User: The surface this binder covers is a largely helical face, with neighbouring loops, of the COX assembly mitochondrial protein from Aculeata. The binder is a 77-residue miniprotein.

Target sequence: MRIMTKTEMTVPWKGGPHDLGDPDDKSLRKVEKDVLIPQIMRDRAKTEKCVQEVEEFTECCKKTYILMPFQCKAQNTALVDCLTKWYNDSTFQEECKEQYLNERSQYRRTGIPQRSKFSRMQSNT

Starting binder sequence: EDEEEDDGASSLVLAFLLFQLIKRLIELYKYVEENDDPEDAAEALEFAFEKAIEALIIYSTPGGGPDSYYKIYLLII

Backbone model:
Amino acid sequence: MRIMTKTEMTVPWKGGPHDLGDPDDKSLRKVEKDVLIPQIMRDRAKTEKCVQEVEEFTECCKKTYILMPFQCKAQNTALVDCLTKWYNDSTFQEECKEQYLNERSQYRRTGIPQRSKFSRMQSNT
Amino acid sequence: EDEEEDDGASSLVLAFLLFQLIKRLIELYKYVEENDDPEDAAEALEFAFEKAIEALIIYSTPGGGPDSYYKIYLLII
């Protein structure tokens, strides 16, 4: 038994306070390693690491309309190569793993998903 | 007669996007089938469902013709 705050004293151990899992668990399941964290890596690579490649691809797509896979092939190749580079970067993998674990911990602790799909949709009206 | 003119290119883009989504769903289905853990299945399905809904919203948004397709592609890759 470890020293706990009031909040930690109410946390059910393996099931967590909302039966969603232990908020303090750092282990990863297969689906988390092979599906969920890679998705975070792809999303962050697009917004943080490959920003210019995304912008160049986006600008090309806007000019070529619906022919984007054919007329923007060079921009697409550069974007895919950049994403692949960061997908294989072990330091980046650890950063995304830590982000996932933090978001999972908060979800398990509060029962509230880290991102509300409706909050993003409200800002897009 | 033949109908693969301009809208044929649009249909090819949509078919390409659908194929990419189906590939993702098949990969997810394999992980769910191989792992009988209900928590893994729930998290994987929730993630896939969120992505599918996000893609459908982008596709269905007014003014989302050709400007929508690259957004859906970026969501997938």

How do the two meet?

Reply: Binder helix 1 lies against the target's Ile66, Pro69 and Asp34. Helix 2 covers the target's Val31, Leu36 and Gln39 and forms salt bridges with its Arg29. Helix 3 and the tail reach target residues including Phe57, Leu79 and Leu83. Every structure and binding effect here is computed, not measured. Each round makes substitutions in the parent, the best binder so far, and is compared with it.

User: What happens with leucine in place of Lys51?

Reply: Computed binding goes up sharply, and this becomes the parent. Lys51, on helix 2, rests against the target's Gln39, whereas leucine has no lasting contact. The gains appear elsewhere: binder Arg24 hydrogen-bonds to target Gln39, binder Leu28 meets target Val35, and the backbone of binder Ile76 bonds to target Arg42. Removing a long, charged side chain may let the helices settle more closely.

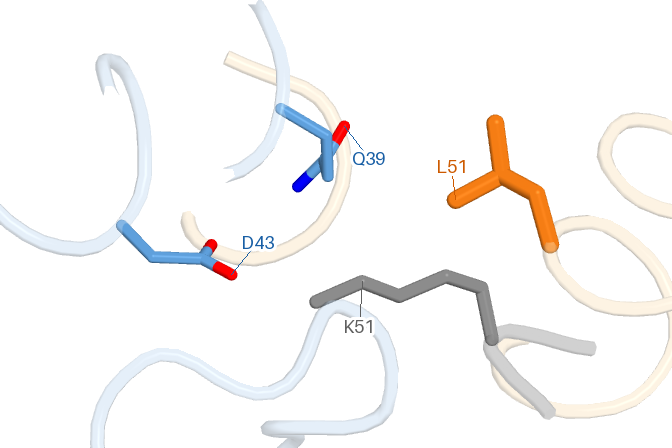
Leucine in place of Lys51 near target Gln39 and Asp43, with the old side chain gray, the new one orange and target residues blue. Each close-up shows one of several predicted models, with close polar atoms joined by dashes; some don't hold up in repeat predictions, and the text doesn't count them.

User: And phenylalanine in place of Leu75?

Reply: Predicted binding is improved, so the substitution is kept. Leu75, on helix 3, only grazes the target's Lys46 and Gln122. Phenylalanine lies against target Phe118 and makes a backbone hydrogen bond to Lys46, while binder Asp or Glu side chains remain available to the target's basic residues: Glu54 now pairs with target Arg120. The aromatic pairing plausibly helps, even though helix 1 loses contacts with the target's Pro69 and Phe70.

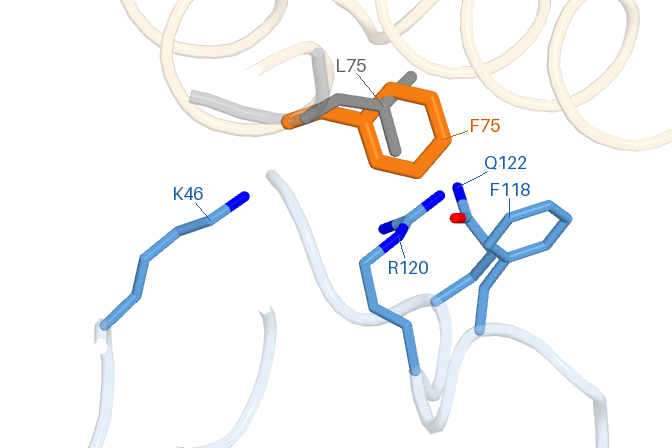
Phenylalanine in place of Leu75, with target Lys46, Phe118, Arg120 and Gln122.

User: What about glutamine in place of Val13, phenylalanine in place of Tyr31 and aspartate in place of Glu54?

Reply: The modelled interface improves, and all three are carried forward. Gln13 keeps valine's contact with target Ile66, trades Met68 for Leu67 and hydrogen-bonds to the Leu67 backbone. Phe31 gives up tyrosine's hydrogen bonds but still covers the target's Lys30, Val31, Asp34 and Val35. Asp54 retains the salt bridge to target Arg120 while leaving Phe118. No single substitution can be given the credit.

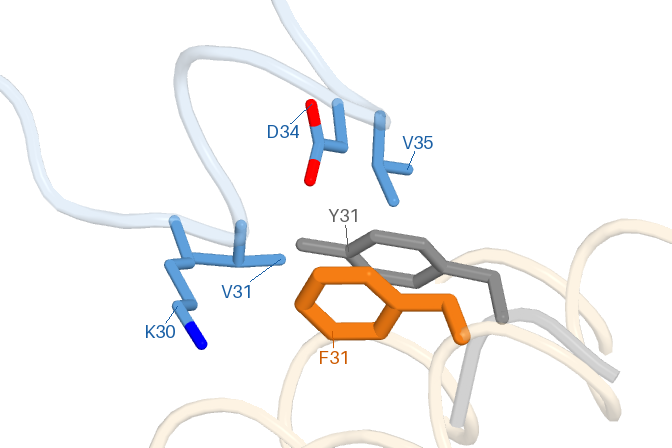
Phenylalanine in place of Tyr31, with target Lys30, Val31, Asp34 and Val35.

User: What does lysine in place of Ser10 do?

Reply: Predicted binding is unchanged, and the parent stays. Neither side chain at this helix 1 position holds a contact with the target, so the added charge has no evident partner.

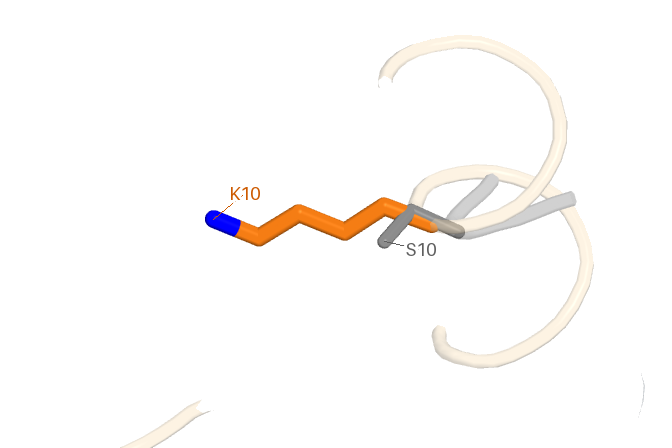
Lysine in place of Ser10, with no target residue near enough to draw.

User: Tyrosine in place of Asp67?

Reply: Computed binding holds level, so it is not adopted. Asp67, on helix 3, has no stable contact, and the ring merely brushes the target's Lys62 and Tyr65, probably burying too little surface to matter.

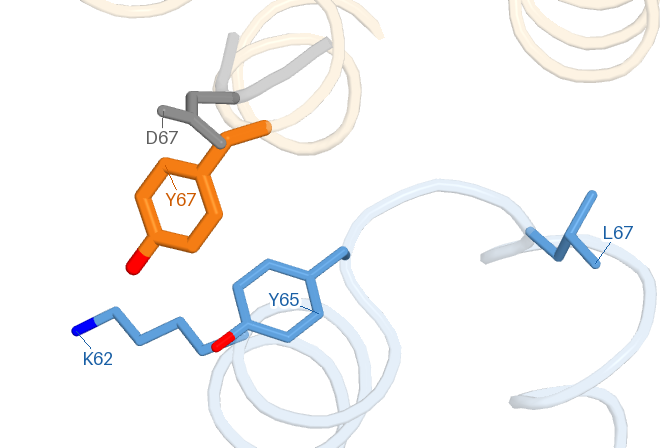
Tyrosine in place of Asp67, with target Lys62, Tyr65 and Leu67.

User: How does glutamate in place of Asp6 fare?

Reply: The calculation is indifferent, and the parent remains. Glutamate carries the same charge a little farther from helix 1, just skimming the target's Tyr65, with which aspartate has no regular contact.

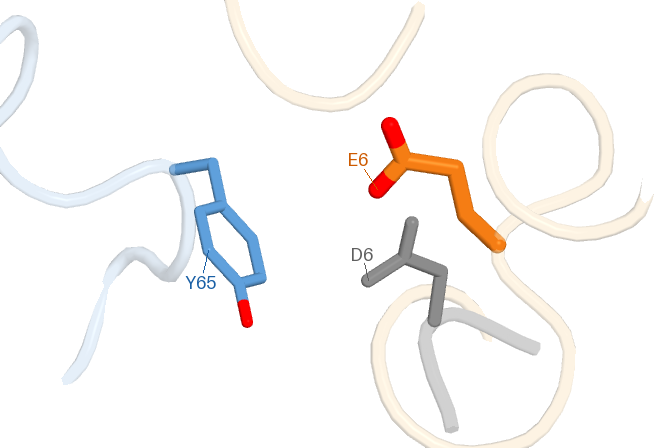
Glutamate in place of Asp6 near target Tyr65, with the old binder laid onto the new pose.

User: Take lysine in place of Ser10, tryptophan in place of Phe16 and valine in place of Phe47.

Reply: That is a much poorer predicted binder, and it is dropped. Lys10 stays clear of the target, and Trp16 touches the target's Met68 and Pro69 as phenylalanine does. On helix 2, Phe47 spans the target's Val35, Leu36, Gln39 and Phe118, but valine reaches only Val35 and Gln39. Binder Glu46 and Glu50 also lose their salt bridges to target Lys117. Position 47 is the suspect, though this round cannot isolate it.

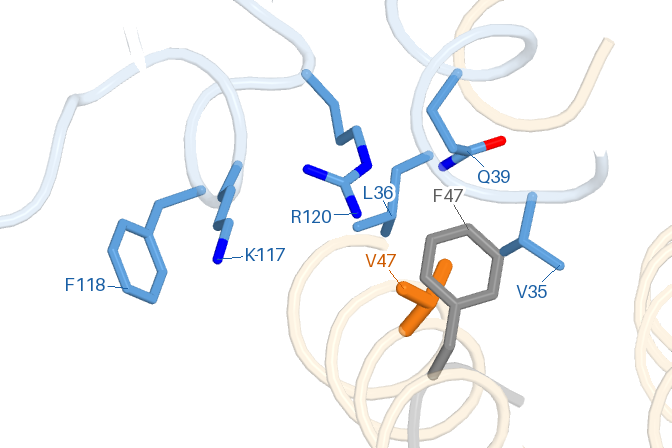
Valine in place of Phe47, with target Val35, Leu36, Gln39, Lys117 and Phe118.

User: And isoleucine in place of Leu12 with valine in place of Ile77?

Reply: Predicted binding is reduced, so neither is kept. Leu12 barely meets target Met68, while isoleucine settles against Leu67. At the binder's tip, Ile77 touches the target's Leu79 and Leu83; the shorter valine keeps the backbone bond to target Arg42 but misses Leu79. The salt bridges to target Lys117 also disappear. Lost hydrophobic reach may contribute, but either substitution could be responsible.

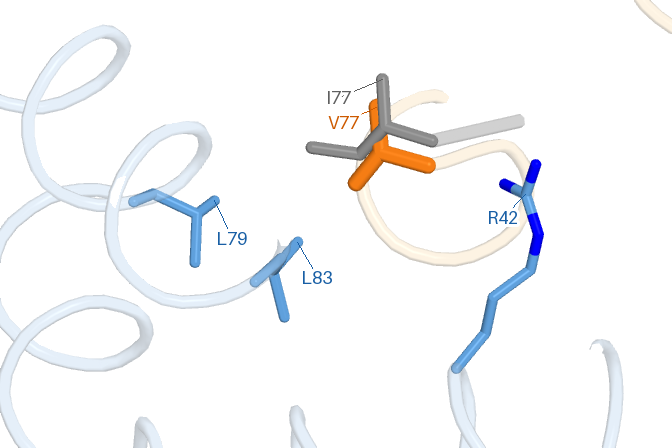
Valine in place of Ile77, with target Arg42, Leu79 and Leu83.

User: What does valine in place of Phe47 do alone?

Reply: Computed binding goes down steeply, and the parent stands. Valine again loses the target's Leu36 and Phe118. Binder Arg24, Glu46 and Leu51 also let go of target Gln39, Lys117 and Phe118, respectively. This substitution is enough for a large loss, suggesting that the ring fills a hydrophobic space between a target helix and loop and steadies the contacts around it.

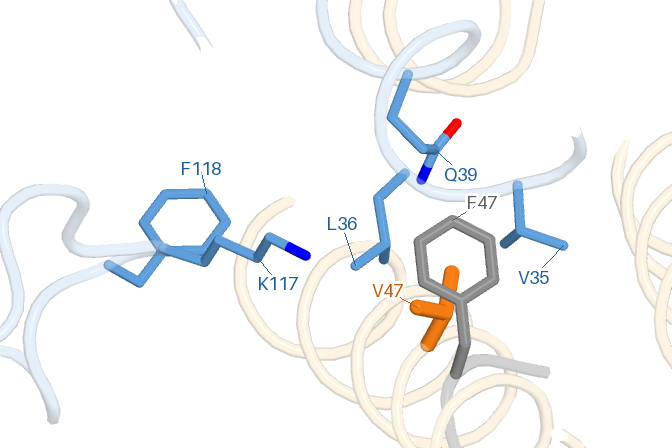
Valine in place of Phe47, beside target Val35, Leu36, Gln39, Lys117 and Phe118.

User: What about valine in place of Tyr69?

Reply: It is disfavored by the calculation and set aside. Tyr69, on helix 3, only grazes target Leu67, while valine actually packs against Met68, so the contacts do not explain the decline. Valine is a weak helix former and may support this segment less well.

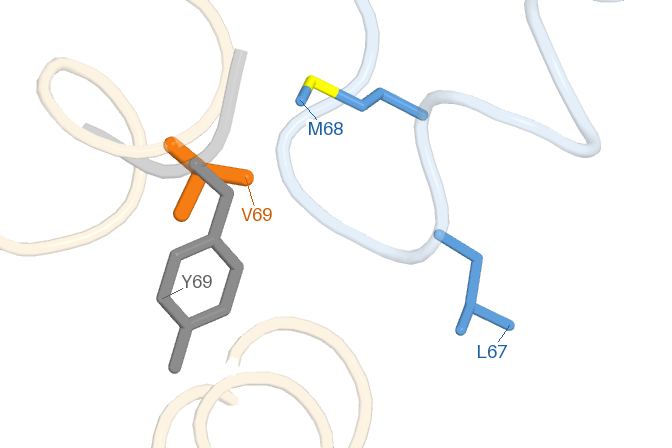
Valine in place of Tyr69, with target Leu67 and Met68.

User: Suppose we combine glutamate in place of Asp6, tryptophan in place of Phe16 and valine in place of Phe47.

Reply: The modelled interface deteriorates greatly, and none is retained. Glu6 finds no partner, Trp16 keeps the target's Met68 and Pro69, and Val47 falls short of its Leu36 and Phe118. The hydrogen bonds from binder Arg24 to target Gln39 and from binder Ile76 to target Arg42 vanish too. Val47 alone could account for this outcome.

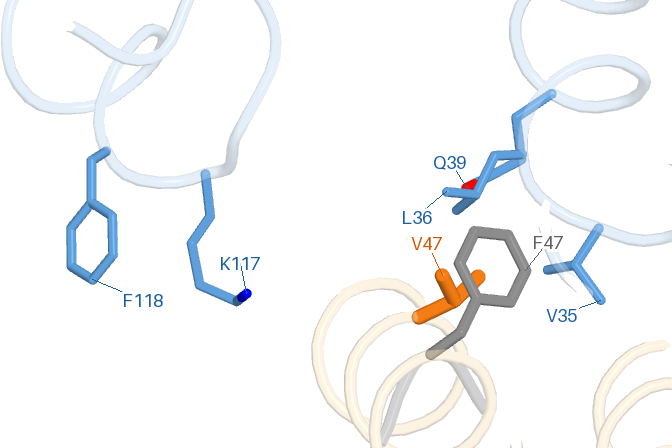
Valine in place of Phe47, shown with target Val35, Leu36, Gln39, Lys117 and Phe118.

User: And tryptophan in place of Phe16 with arginine in place of Ile53?

Reply: Predicted binding is about the same, leaving the parent in place. Trp16 covers the same target residues, Met68 and Pro69, and position 53 on helix 2 has no sustained contact before or after. Binder Pro66 picks up target Tyr65, while binder Asp54 loses target Arg120. The larger ring seems tolerated, and that salt bridge appears dispensable in this setting.

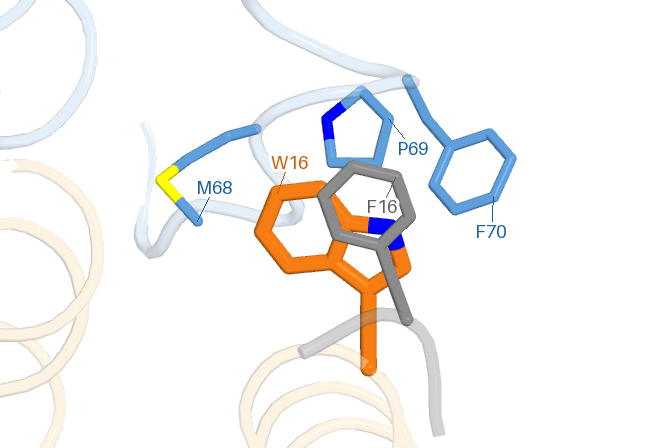
Tryptophan in place of Phe16, with target Met68, Pro69 and Phe70.

User: What follows from valine in place of Phe47 and valine in place of Ile77?

Reply: Computed binding goes down a long way, and the pair is discarded. Val47 holds only target Val35, and the salt bridges to target Lys117 are lost. Val77 adds a backbone hydrogen bond to target Tyr87 but gives up Leu79. Since Val47 is so costly alone, this says little about Val77.

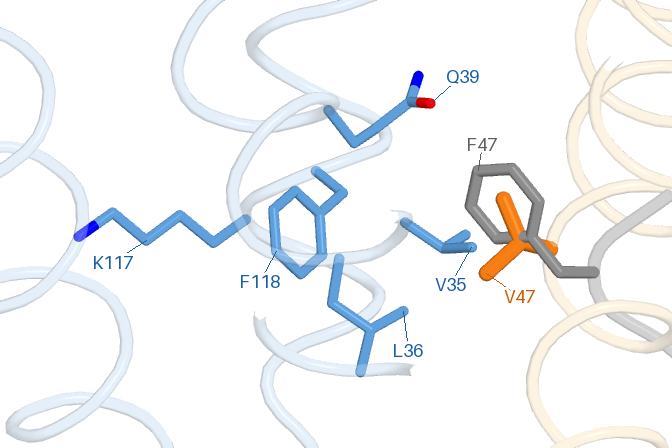
Valine in place of Phe47, among target Val35, Leu36, Gln39, Lys117 and Phe118.

User: How about glutamine in place of Glu43 and tryptophan in place of Tyr69?

Reply: The modelled interface is no better or worse, so the parent continues. Neutral Gln43, on helix 2, keeps target Val31 but loses the salt bridge to Arg29. Binder Asp37 now pairs with that arginine, perhaps compensating. Trp69 has no steady contact, yet the pair avoids the decline seen with valine there, hinting that a large ring serves the binder's own structure.

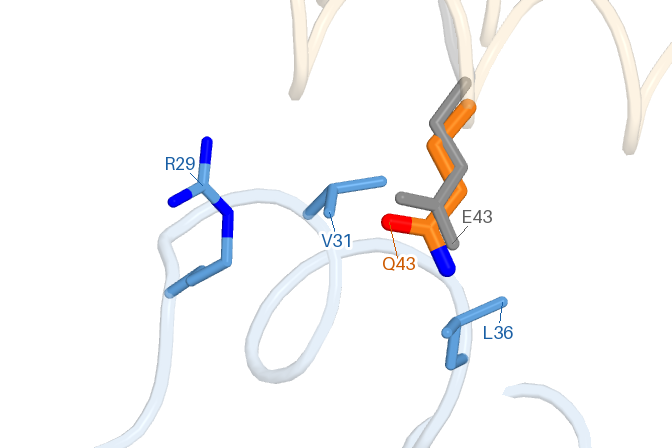
Glutamine in place of Glu43, with target Arg29, Val31 and Leu36.

User: Isoleucine in place of Asp67?

Reply: Predicted binding is unchanged, and it is not taken up. Neither residue engages the target. Acidic, aromatic and aliphatic side chains all fare alike here, as expected at the margin of an interface.

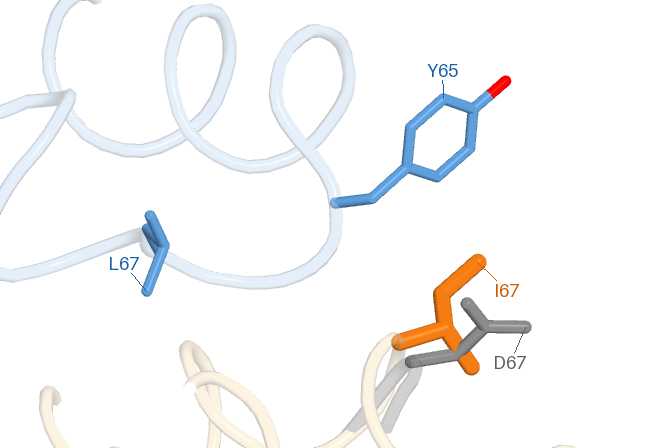
Isoleucine in place of Asp67, with target Tyr65 and Leu67.

User: And alanine in place of Pro66?

Reply: Computed binding stays level, and proline remains. Alanine, on helix 3, meets the target's Tyr65, which proline does not consistently do in the parent. So small a contact apparently adds little.

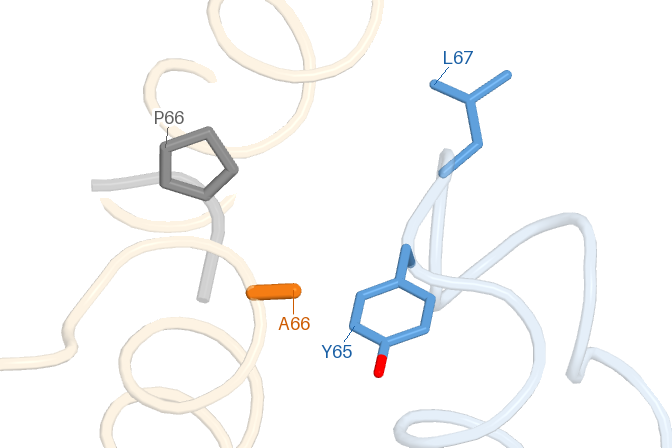
Alanine in place of Pro66, with target Tyr65 and Leu67.

User: What of methionine in place of Phe47 with glutamine in place of Ile77?

Reply: The pair is strongly disfavored by the calculation and is dropped. No reliable pose emerges, so the new contacts are unknown. Flexible methionine may fill the space by target Leu36 and Phe118 less well than a ring, and polar glutamine may suit target Leu79 and Leu83 poorly, but their effects cannot be separated.

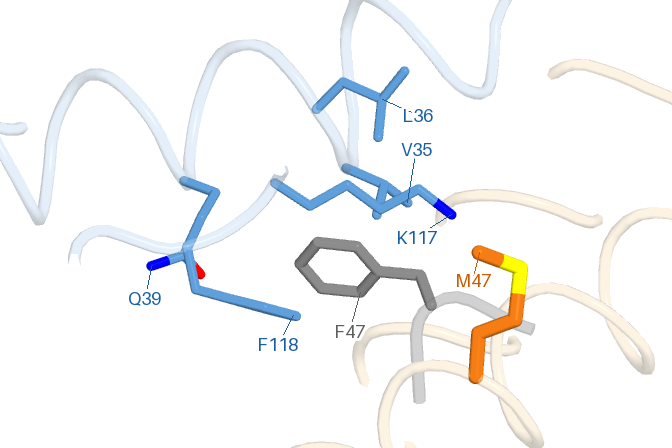
Methionine in place of Phe47 near target Val35, Leu36, Gln39 and Phe118, with the variant laid onto the parent's pose.

User: And valine in place of Ala52 with glutamate in place of Thr61?

Reply: This is a better predicted binder and becomes the parent. Neither position 52, on helix 2, nor position 61, in the following loop, holds a target contact before or after, so the contacts offer no explanation. Firmer internal packing or extra negative charge could help, but both are conjecture.

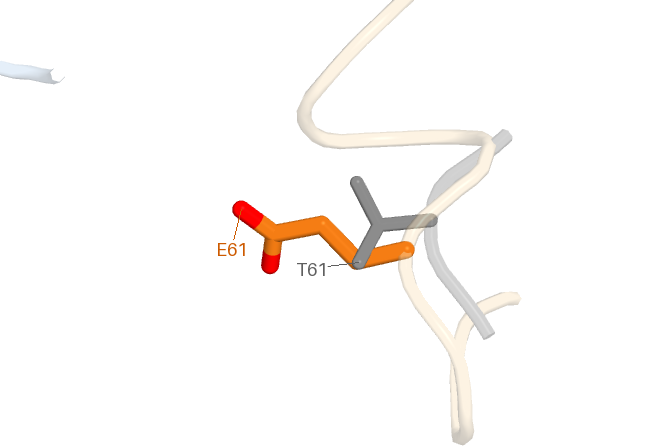
Glutamate in place of Thr61, with no target residue near enough to draw.

User: What happens with lysine in place of Ser10, aspartate in place of Ile26 and valine in place of Ile77?

Reply: Predicted binding is reduced, and the parent is kept. Lys10 just brushes target Ile66, and position 26 stays off the interface, though aspartate could unsettle helix 1. Val77 again loses target Leu79, and binder Glu50 no longer lies against target Lys117. The blame cannot be assigned to one substitution.

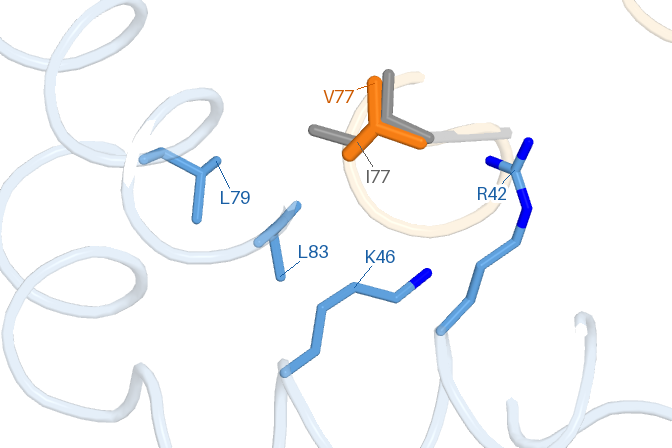
Valine in place of Ile77, with target Arg42, Lys46, Leu79 and Leu83.

User: Which design comes out best overall?

Reply: The one carrying Gln13, Phe31, Leu51, Val52, Asp54, Glu61 and Phe75. Its predicted binding is far better than that of the start, and its interface is modelled with confidence.

Final binder sequence: EDEEEDDGASSLQLAFLLFQLIKRLIELYKFVEENDDPEDAAEALEFAFELVIDALIIYSEPGGGPDSYYKIYLFII

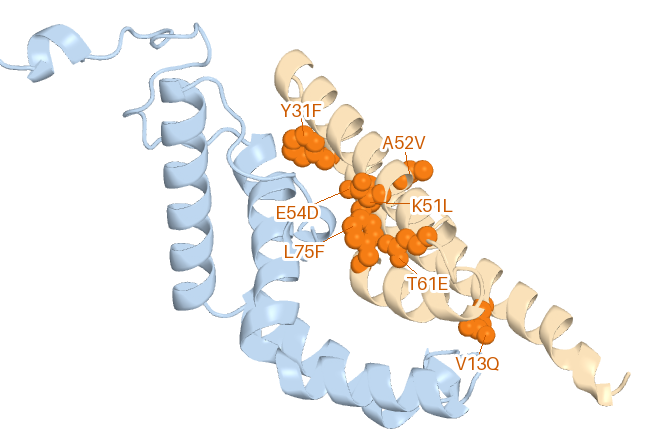
The whole final complex, with the target pale blue, the binder pale orange and side chains that differ from the start as orange spheres.

User: So what does this target want from a binder?

Reply: The predictions favor a hydrophobic cluster around the target's Val35, Leu36 and Phe118. Binder Phe47 is its best-supported member, with leucine preferred to lysine at 51 and phenylalanine to leucine at 75. Binder Leu28 and Phe31 extend the cover over target Val35.

Farther along, binder Tyr70, Tyr73 and Leu74 lie on the target surface around Phe57 and Cys61, and Ile77 reaches its Leu79 and Leu83. The binder's terminal backbone hydrogen-bonds to target Arg42 and Lys46, while binder Gln13 and Phe16 cover the target's Ile66 to Pro69. Acidic binder residues face the basic rim: Asp40 and Glu43 pair with target Arg29, Glu27 with Arg42, Glu46 and Glu50 with Lys117, and Asp54 with Arg120. Many of these contacts are never tested alone, and some salt bridges appear replaceable.

The calculations argue against shrinking binder Phe47 or putting valine at 69 and, less firmly, against shortening Ile77 or making it polar. The substitutions tried alone at binder positions 6, 10, 66 and 67 make little predicted difference.